# A minibinder against a SnoaL-like protein from Nocardia

The binder covers a patch of a SnoaL-like domain-containing protein from Nocardia, formed mainly by two helical stretches and several glycine-containing loops. All structures and effects described here are computed, and none rests on a binding measurement.

Target sequence: MTEISVRSPRALVEGLFQQLPARDADAFVALLAPDAVFEIPFTIPGLPDRLEGREAIREHLAQRWSGLSGIEVHAVRPEVYETTDPELLLVENEVDMTVPGAGRARVRTSVNVVRVRDGEVVLFRDYMDTARLTRLTQ

Starting binder, 64 residues: SKLYLTPEEEEEYDRVMKRVVEIAKSGDPSLKGELREILKKYPDSENFRIYILRLIVKRILKSQ

Modelled complex:
């Protein structure tokens, strides 16, 4: 019965993004299919460009969020766009954050492509704005 | 300096990042020497934590 899974693709994706400030890698991967794929097309040093499976993704996110511990997140503001494919959603994510030395700002940190199937995330493609990270030192 | 830090290196990273945040909040320019020593201690690396630490430290040093 499909109501047992309880969440529409939009609601699932909104929930996924709203939990990001907790930086809880276990909670994030709990929403993923066991064989989900996580991609980072604009990778930077220390980040892989593709991860397969919950455990690889969990380890990556734990490392990523630990590395960002000096950056304070005040709020996240995902804007979710549905597409003509009911499984496929796009997200523009804005974060209200404080970067030491740069102050507090609202920053559009990523565009994400998310595919949901059978109540689970099967693809999370993270177009992180890595150019902004390098500009912090400019 | 590689993809992973040891548990001891992770603990040291956390202490160093906490100190970096404290220096940034203080706004005390006399502490910039300590930031420069941190950059020497953590040279360029493929490790994401070190990459972020260096980026933040450099930003503070430029913010005068």
């Amino acid at each position: 019965m499909t109501e047992i899974s309880v969440r529409s693709p939009r609601a699932l994706v909104e929930g996924l993004f709203q939990q990001l400030p907790a930086r809880d890698a276990d909670a994030f991967v709990a929403l993923l299919a066991p064989d989900a794929v996580f991609e980072i097309p604009f990778t930077i040093p220390g980040l892989p460009d593709r991860l397969e499976g919950r455990e690889a993704i969990r380890e990556h996110l734990a490392q990523r969020w630990s590395g960002l511990s000096g950056i304070e997140v005040h709020a996240v503001r995902p804007e979710v766009y549905e597409t003509t494919d009911p499984e496929l959603l796009l997200v523009e994510n804005e974060v209200d954050m404080t970067v030491p030395g740069a102050g507090r700002a609202r920053v559009r940190t990523s565009v994400n492509v998310v595919r949901v199937r059978d109540g689970e995330v099967v693809l999370f493609r993270d177009y992180m704005d890595t150019a902004r990270l390098t500009r912090l030192t400019q | 300096s590689k993809l992973y830090l040891t548990p001891e290196e992770e603990e040291e990273y956390d202490r160093v990042m906490k100190r970096v945040v404290e220096i940034a909040k203080s706004g005390d320019p006399s502490l910039k020497g300590e930031l420069r020593e941190i950059l020497k201690k953590y040279p360029d690396s493929e490790n994401f934590r070190i990459y972020i630490l260096r980026l933040i430290v450099k930003r503070i040093l430029k913010s005068q």

Each candidate makes one or more swaps in the parent, the best binder so far, and is compared with it.

## Around the target's G46 loop

The first candidate combines E46S, I52A and S63Q, and predicted binding is reduced. In the parent, E46 forms a backbone-to-backbone hydrogen bond with the target's G46, while I52 and S63, on the binder's third helix, rest against the target's L68 and G101. The candidate has no reliable placement. Alanine may leave L68 poorly covered, but the swaps cannot be judged separately.

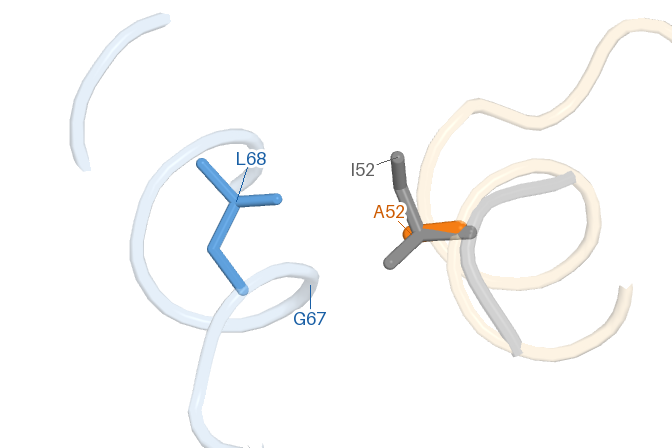
I52A near the target's G67 and L68, with the old side chain gray, the new one orange and target residues blue. Dashes in these pictures mark polar contacts in a single prediction; the text counts only contacts that most of the models share.

L3F is predicted to diminish binding. The leucine, in the binder's opening loop, lies against the target's G46, and with phenylalanine the binding position becomes uncertain. A rigid ring may fit this backbone surface less well.

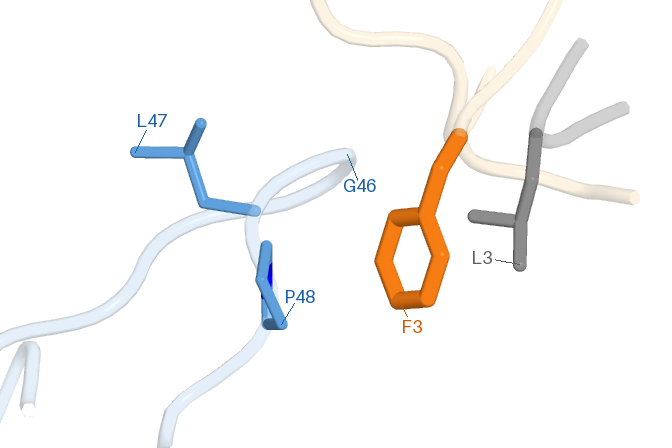
L3F beside the target's G46, L47 and P48.

With L3Y, predicted binding is weaker, and again no dependable arrangement emerges. Adding a hydroxyl does not rescue the ring, suggesting that aromatic shape or bulk is a poor substitute for leucine against the target's G46.

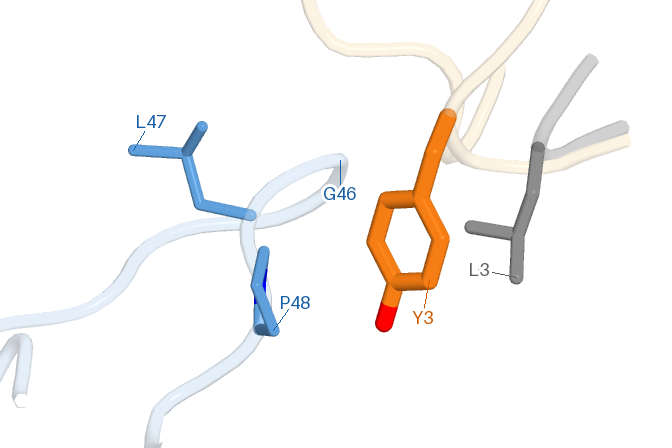
L3Y beside the target's G46, L47 and P48.

## The faces of the first and third helices

Under R49I, R59F and I60V together, the modelled interface deteriorates sharply. The parent's R49 hydrogen-bonds to the target's S66, R59 bonds to the backbone of its G101, and I60 touches its P100 and G101. Neither isoleucine nor phenylalanine has a side chain that can donate such bonds. This may explain why the candidate finds no settled position, though no swap is isolated.

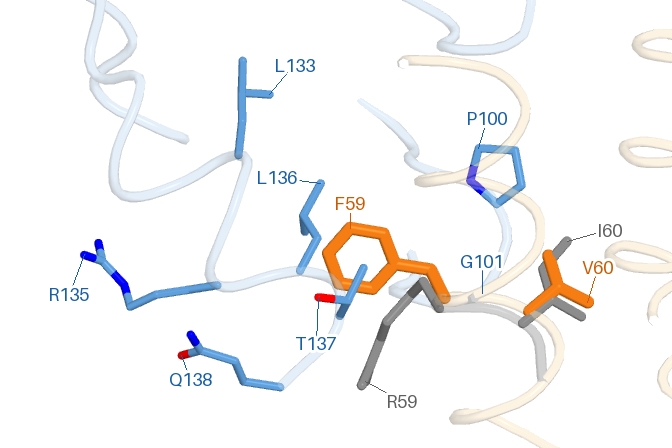
R59F and I60V, overlaid on the parent's pose, near the target's P100, G101 and L136.

V21A has a strongly negative predicted effect. The valine, on the first helix, covers the target's G70, and the alanine variant cannot be placed with confidence. Glycine has no side chain to reach across a gap, so the binder probably has to supply that volume.

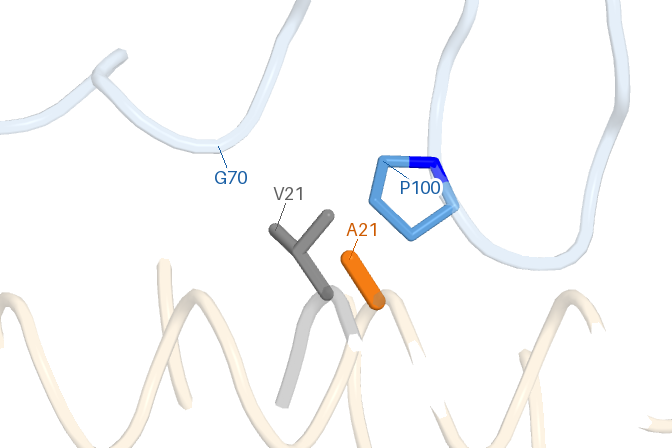
V21A with the target's G70 and P100.

Combining R49Q, K58V and I60M makes predicted binding much weaker and leaves the geometry unresolved. The swaps alter the parent's contacts with the target's S66, T137 and P100, respectively. Glutamine and valine reach less far than the residues they replace, and both remove a positive charge, but the cause remains open.

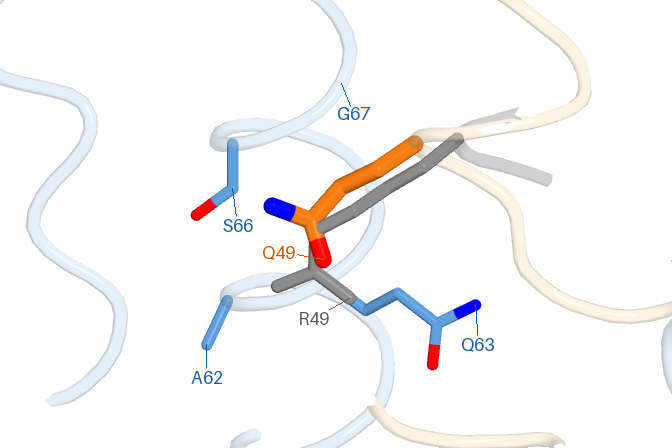
R49Q facing the target's Q63, S66 and G67.

The set E46Q, L55M and R59V is predicted to diminish binding greatly. The parent's L55 nestles against the target's L133, L136 and T137, and R59 stretches along its G101, A102 and L136. Valine offers neither that reach nor the side-chain hydrogen bond to G101. It is a plausible contributor, although this combination yields no trustworthy complex to inspect.

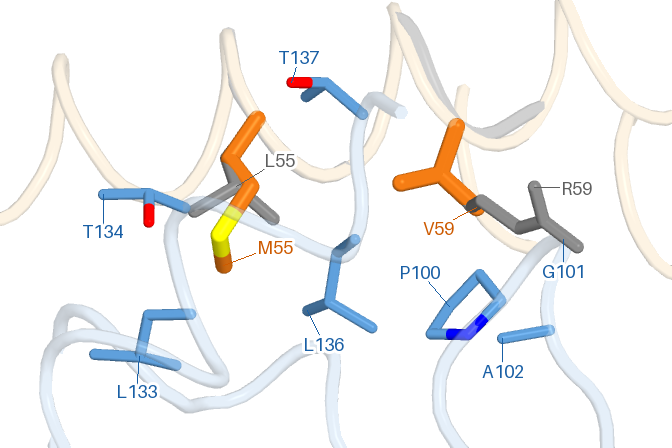
R59V and L55M, overlaid on the parent's pose, near the target's G101, A102, L133 and L136.

## The third helix and the loop before it

E46D is predicted to boost binding. Aspartate retains the negative charge and the backbone hydrogen bond with the target's G46, while the binder's I56 gains a hydrophobic contact with the target's I71. The shorter side chain may let the loop and following helix settle differently, since the local contact does not explain the gain. This candidate becomes the parent.

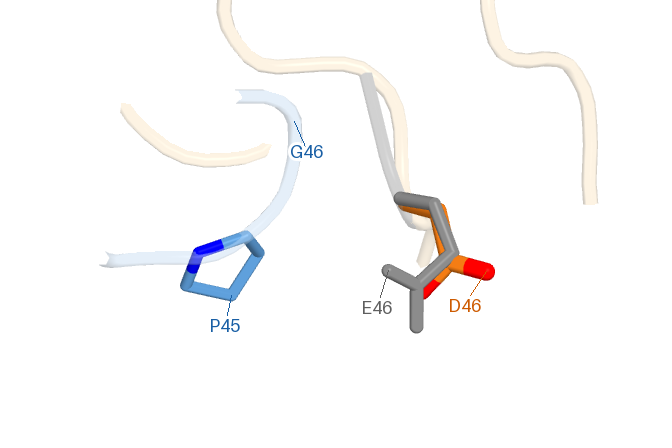
E46D beside the target's P45 and G46.

With R49D, predicted binding falls steeply. The parent's arginine hydrogen-bonds to the target's S66, whereas the aspartate variant has no convincing placement. In this setting, a short acidic side chain apparently cannot stand in for the long basic one.

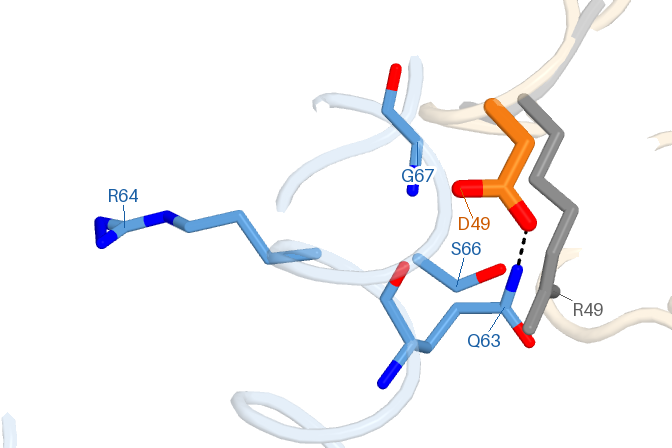
R49D near the target's Q63, R64, S66 and G67.

F48L also greatly reduces predicted binding. The phenylalanine sits among the target's I44, G46, L47, R64, G67 and L68, bridging a loop and a helix. With leucine, the binder's position is in doubt. Hydrophobicity alone seems insufficient here, and the ring's broad surface is probably needed to fill the site.

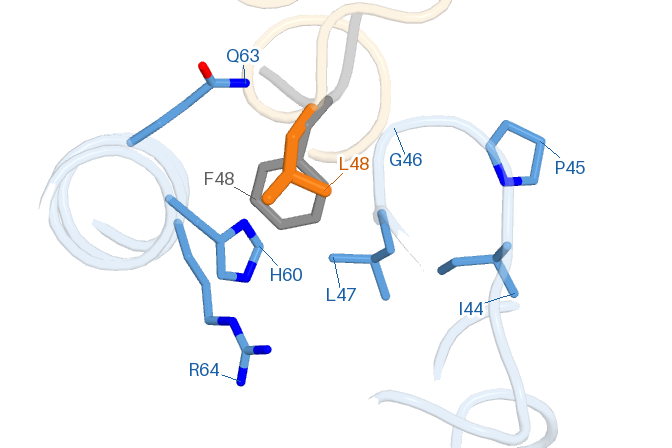
F48L among the target's I44, G46, L47 and R64.

On its own, I60V improves the modelled interface. Valine stays against the target's P100 but gives up isoleucine's contact with G101, and the binder's R59 gains a hydrogen bond to the backbone of the target's L136. Slightly less bulk may let the neighboring arginine seat better. The earlier setback involving I60V therefore more likely arose from R49I or R59F, though that parent differed. V60 joins D46 in the new parent.

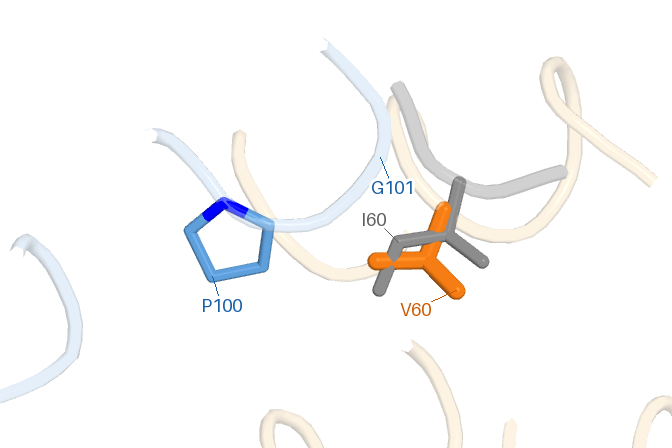
I60V next to the target's P100 and G101.

## Around the target's S66 and across the interface

E10R leaves predicted binding essentially unchanged. Neither glutamate nor arginine at this first-helix position makes a lasting target contact, which is consistent with the charge reversal mattering little. The swap is not kept.

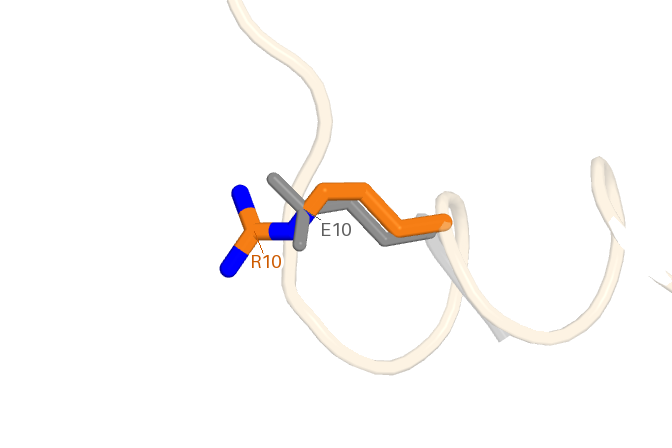
E10R, with no target residue close enough to be drawn.

R49D, now in the parent carrying D46 and V60, makes predicted binding far weaker. Aspartate still touches the target's G67 and hydrogen-bonds to its backbone, and the binder's I52 also gains contact there. However, the bond to the target's S66 disappears, as does R59's bond to the target's L136. The new contacts appear not to repay these losses.

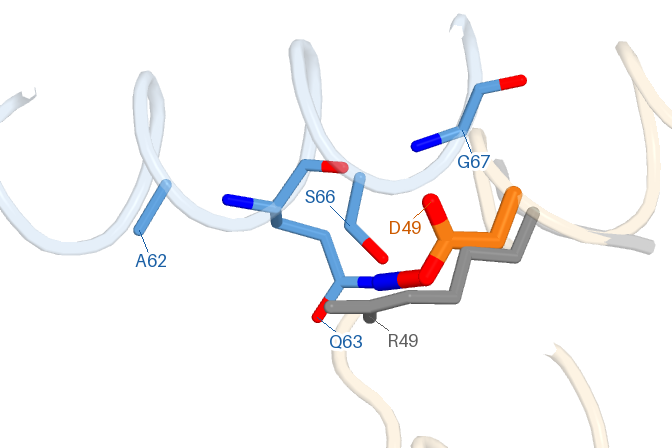
R49D with the target's A62, Q63, S66 and G67.

For N47I, the predicted effect is strongly negative, and the candidate lacks a well-defined binding position. The asparagine has no persistent target contact, so contacts do not explain the result. It lies between the binder's D46 and F48 and may help shape the start of the third helix, a role poorly suited to branched, nonpolar isoleucine.

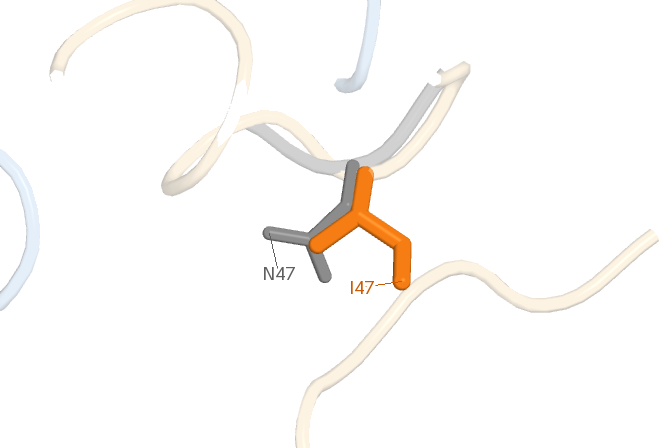
N47I, overlaid on the parent's pose, with no target residue close enough to be drawn.

The modelled interface deteriorates with L55M. Leucine rests on the target's L133, whereas methionine shifts to its L136 and T137. The binder's Y51 trades the target's P45 for T137, F48 loses contact with the target's G67, and R59 loses its bond to the target's G101. The longer, more flexible side chain seems to disturb how the whole helix sits.

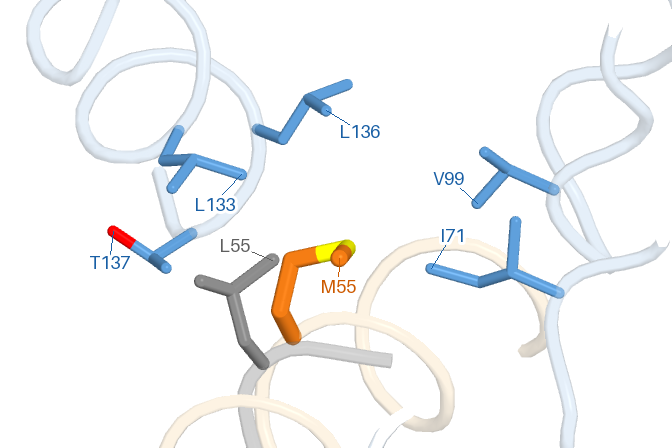
L55M near the target's I71, L133, L136 and T137.

With E10R, A24D and R49D together, predicted binding is stronger. D49 only grazes the target's Q63, S66 and G67, and F48 loses contact with that glycine, but R10 now lies against S66. D24 keeps alanine's contact with the target's P100 and adds a hydrogen bond to its G101 backbone.

Alone, E10R is neutral and R49D strongly unfavorable in the predictions. R10 may take over the place that R49 vacates, and the exchange preserves one positive and one negative charge across the pair. A24D is never tested alone, so the credit cannot be divided. All three swaps are kept.

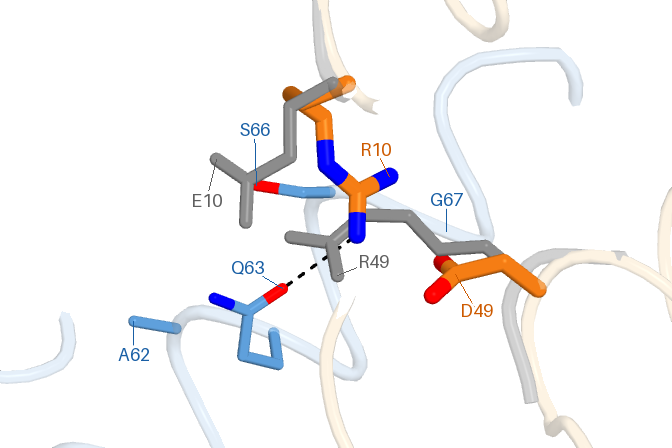
R49D and E10R near the target's Q63, S66 and G67.

## The assembled interface

The best design carries E10R, A24D, E46D, R49D and I60V. Its modelled interface is confident, and its predicted binding is far stronger than that of the starting binder.

Final sequence: SKLYLTPEEREEYDRVMKRVVEIDKSGDPSLKGELREILKKYPDSDNFDIYILRLIVKRVLKSQ

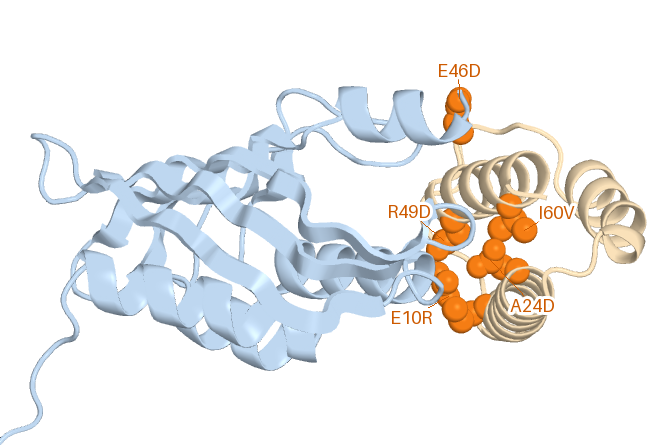
The final complex, with the target pale blue, the binder pale orange and side chains that differ from the start as orange spheres.

The predictions favor a closely fitted hydrophobic face on the binder: a broad ring at 48 between the target's I44, L47 and L68, leucine at 55 against its L133 and L136, and valines at 21 and 60 against its G70 and P100. The binder's Y51, I52 and I56 complete this face, though none is tested alone.

Around it, the favored design makes hydrogen bonds to exposed target backbone, from Y13 to G67, D24 to G101, D46 to G46, R59 to G101 and L136, and K62 to T137 and Q138. Of these binder positions, only 46 is varied alone, with aspartate preferred to glutamate. An arginine beside the target's S66 also appears useful, supplied from position 49 or, in the final combination, position 10.

The predictions argue against aromatic rings at binder position 3, alanine at 21, isoleucine at 47, leucine at 48, methionine at 55, and aspartate at 49 without its accompanying swaps.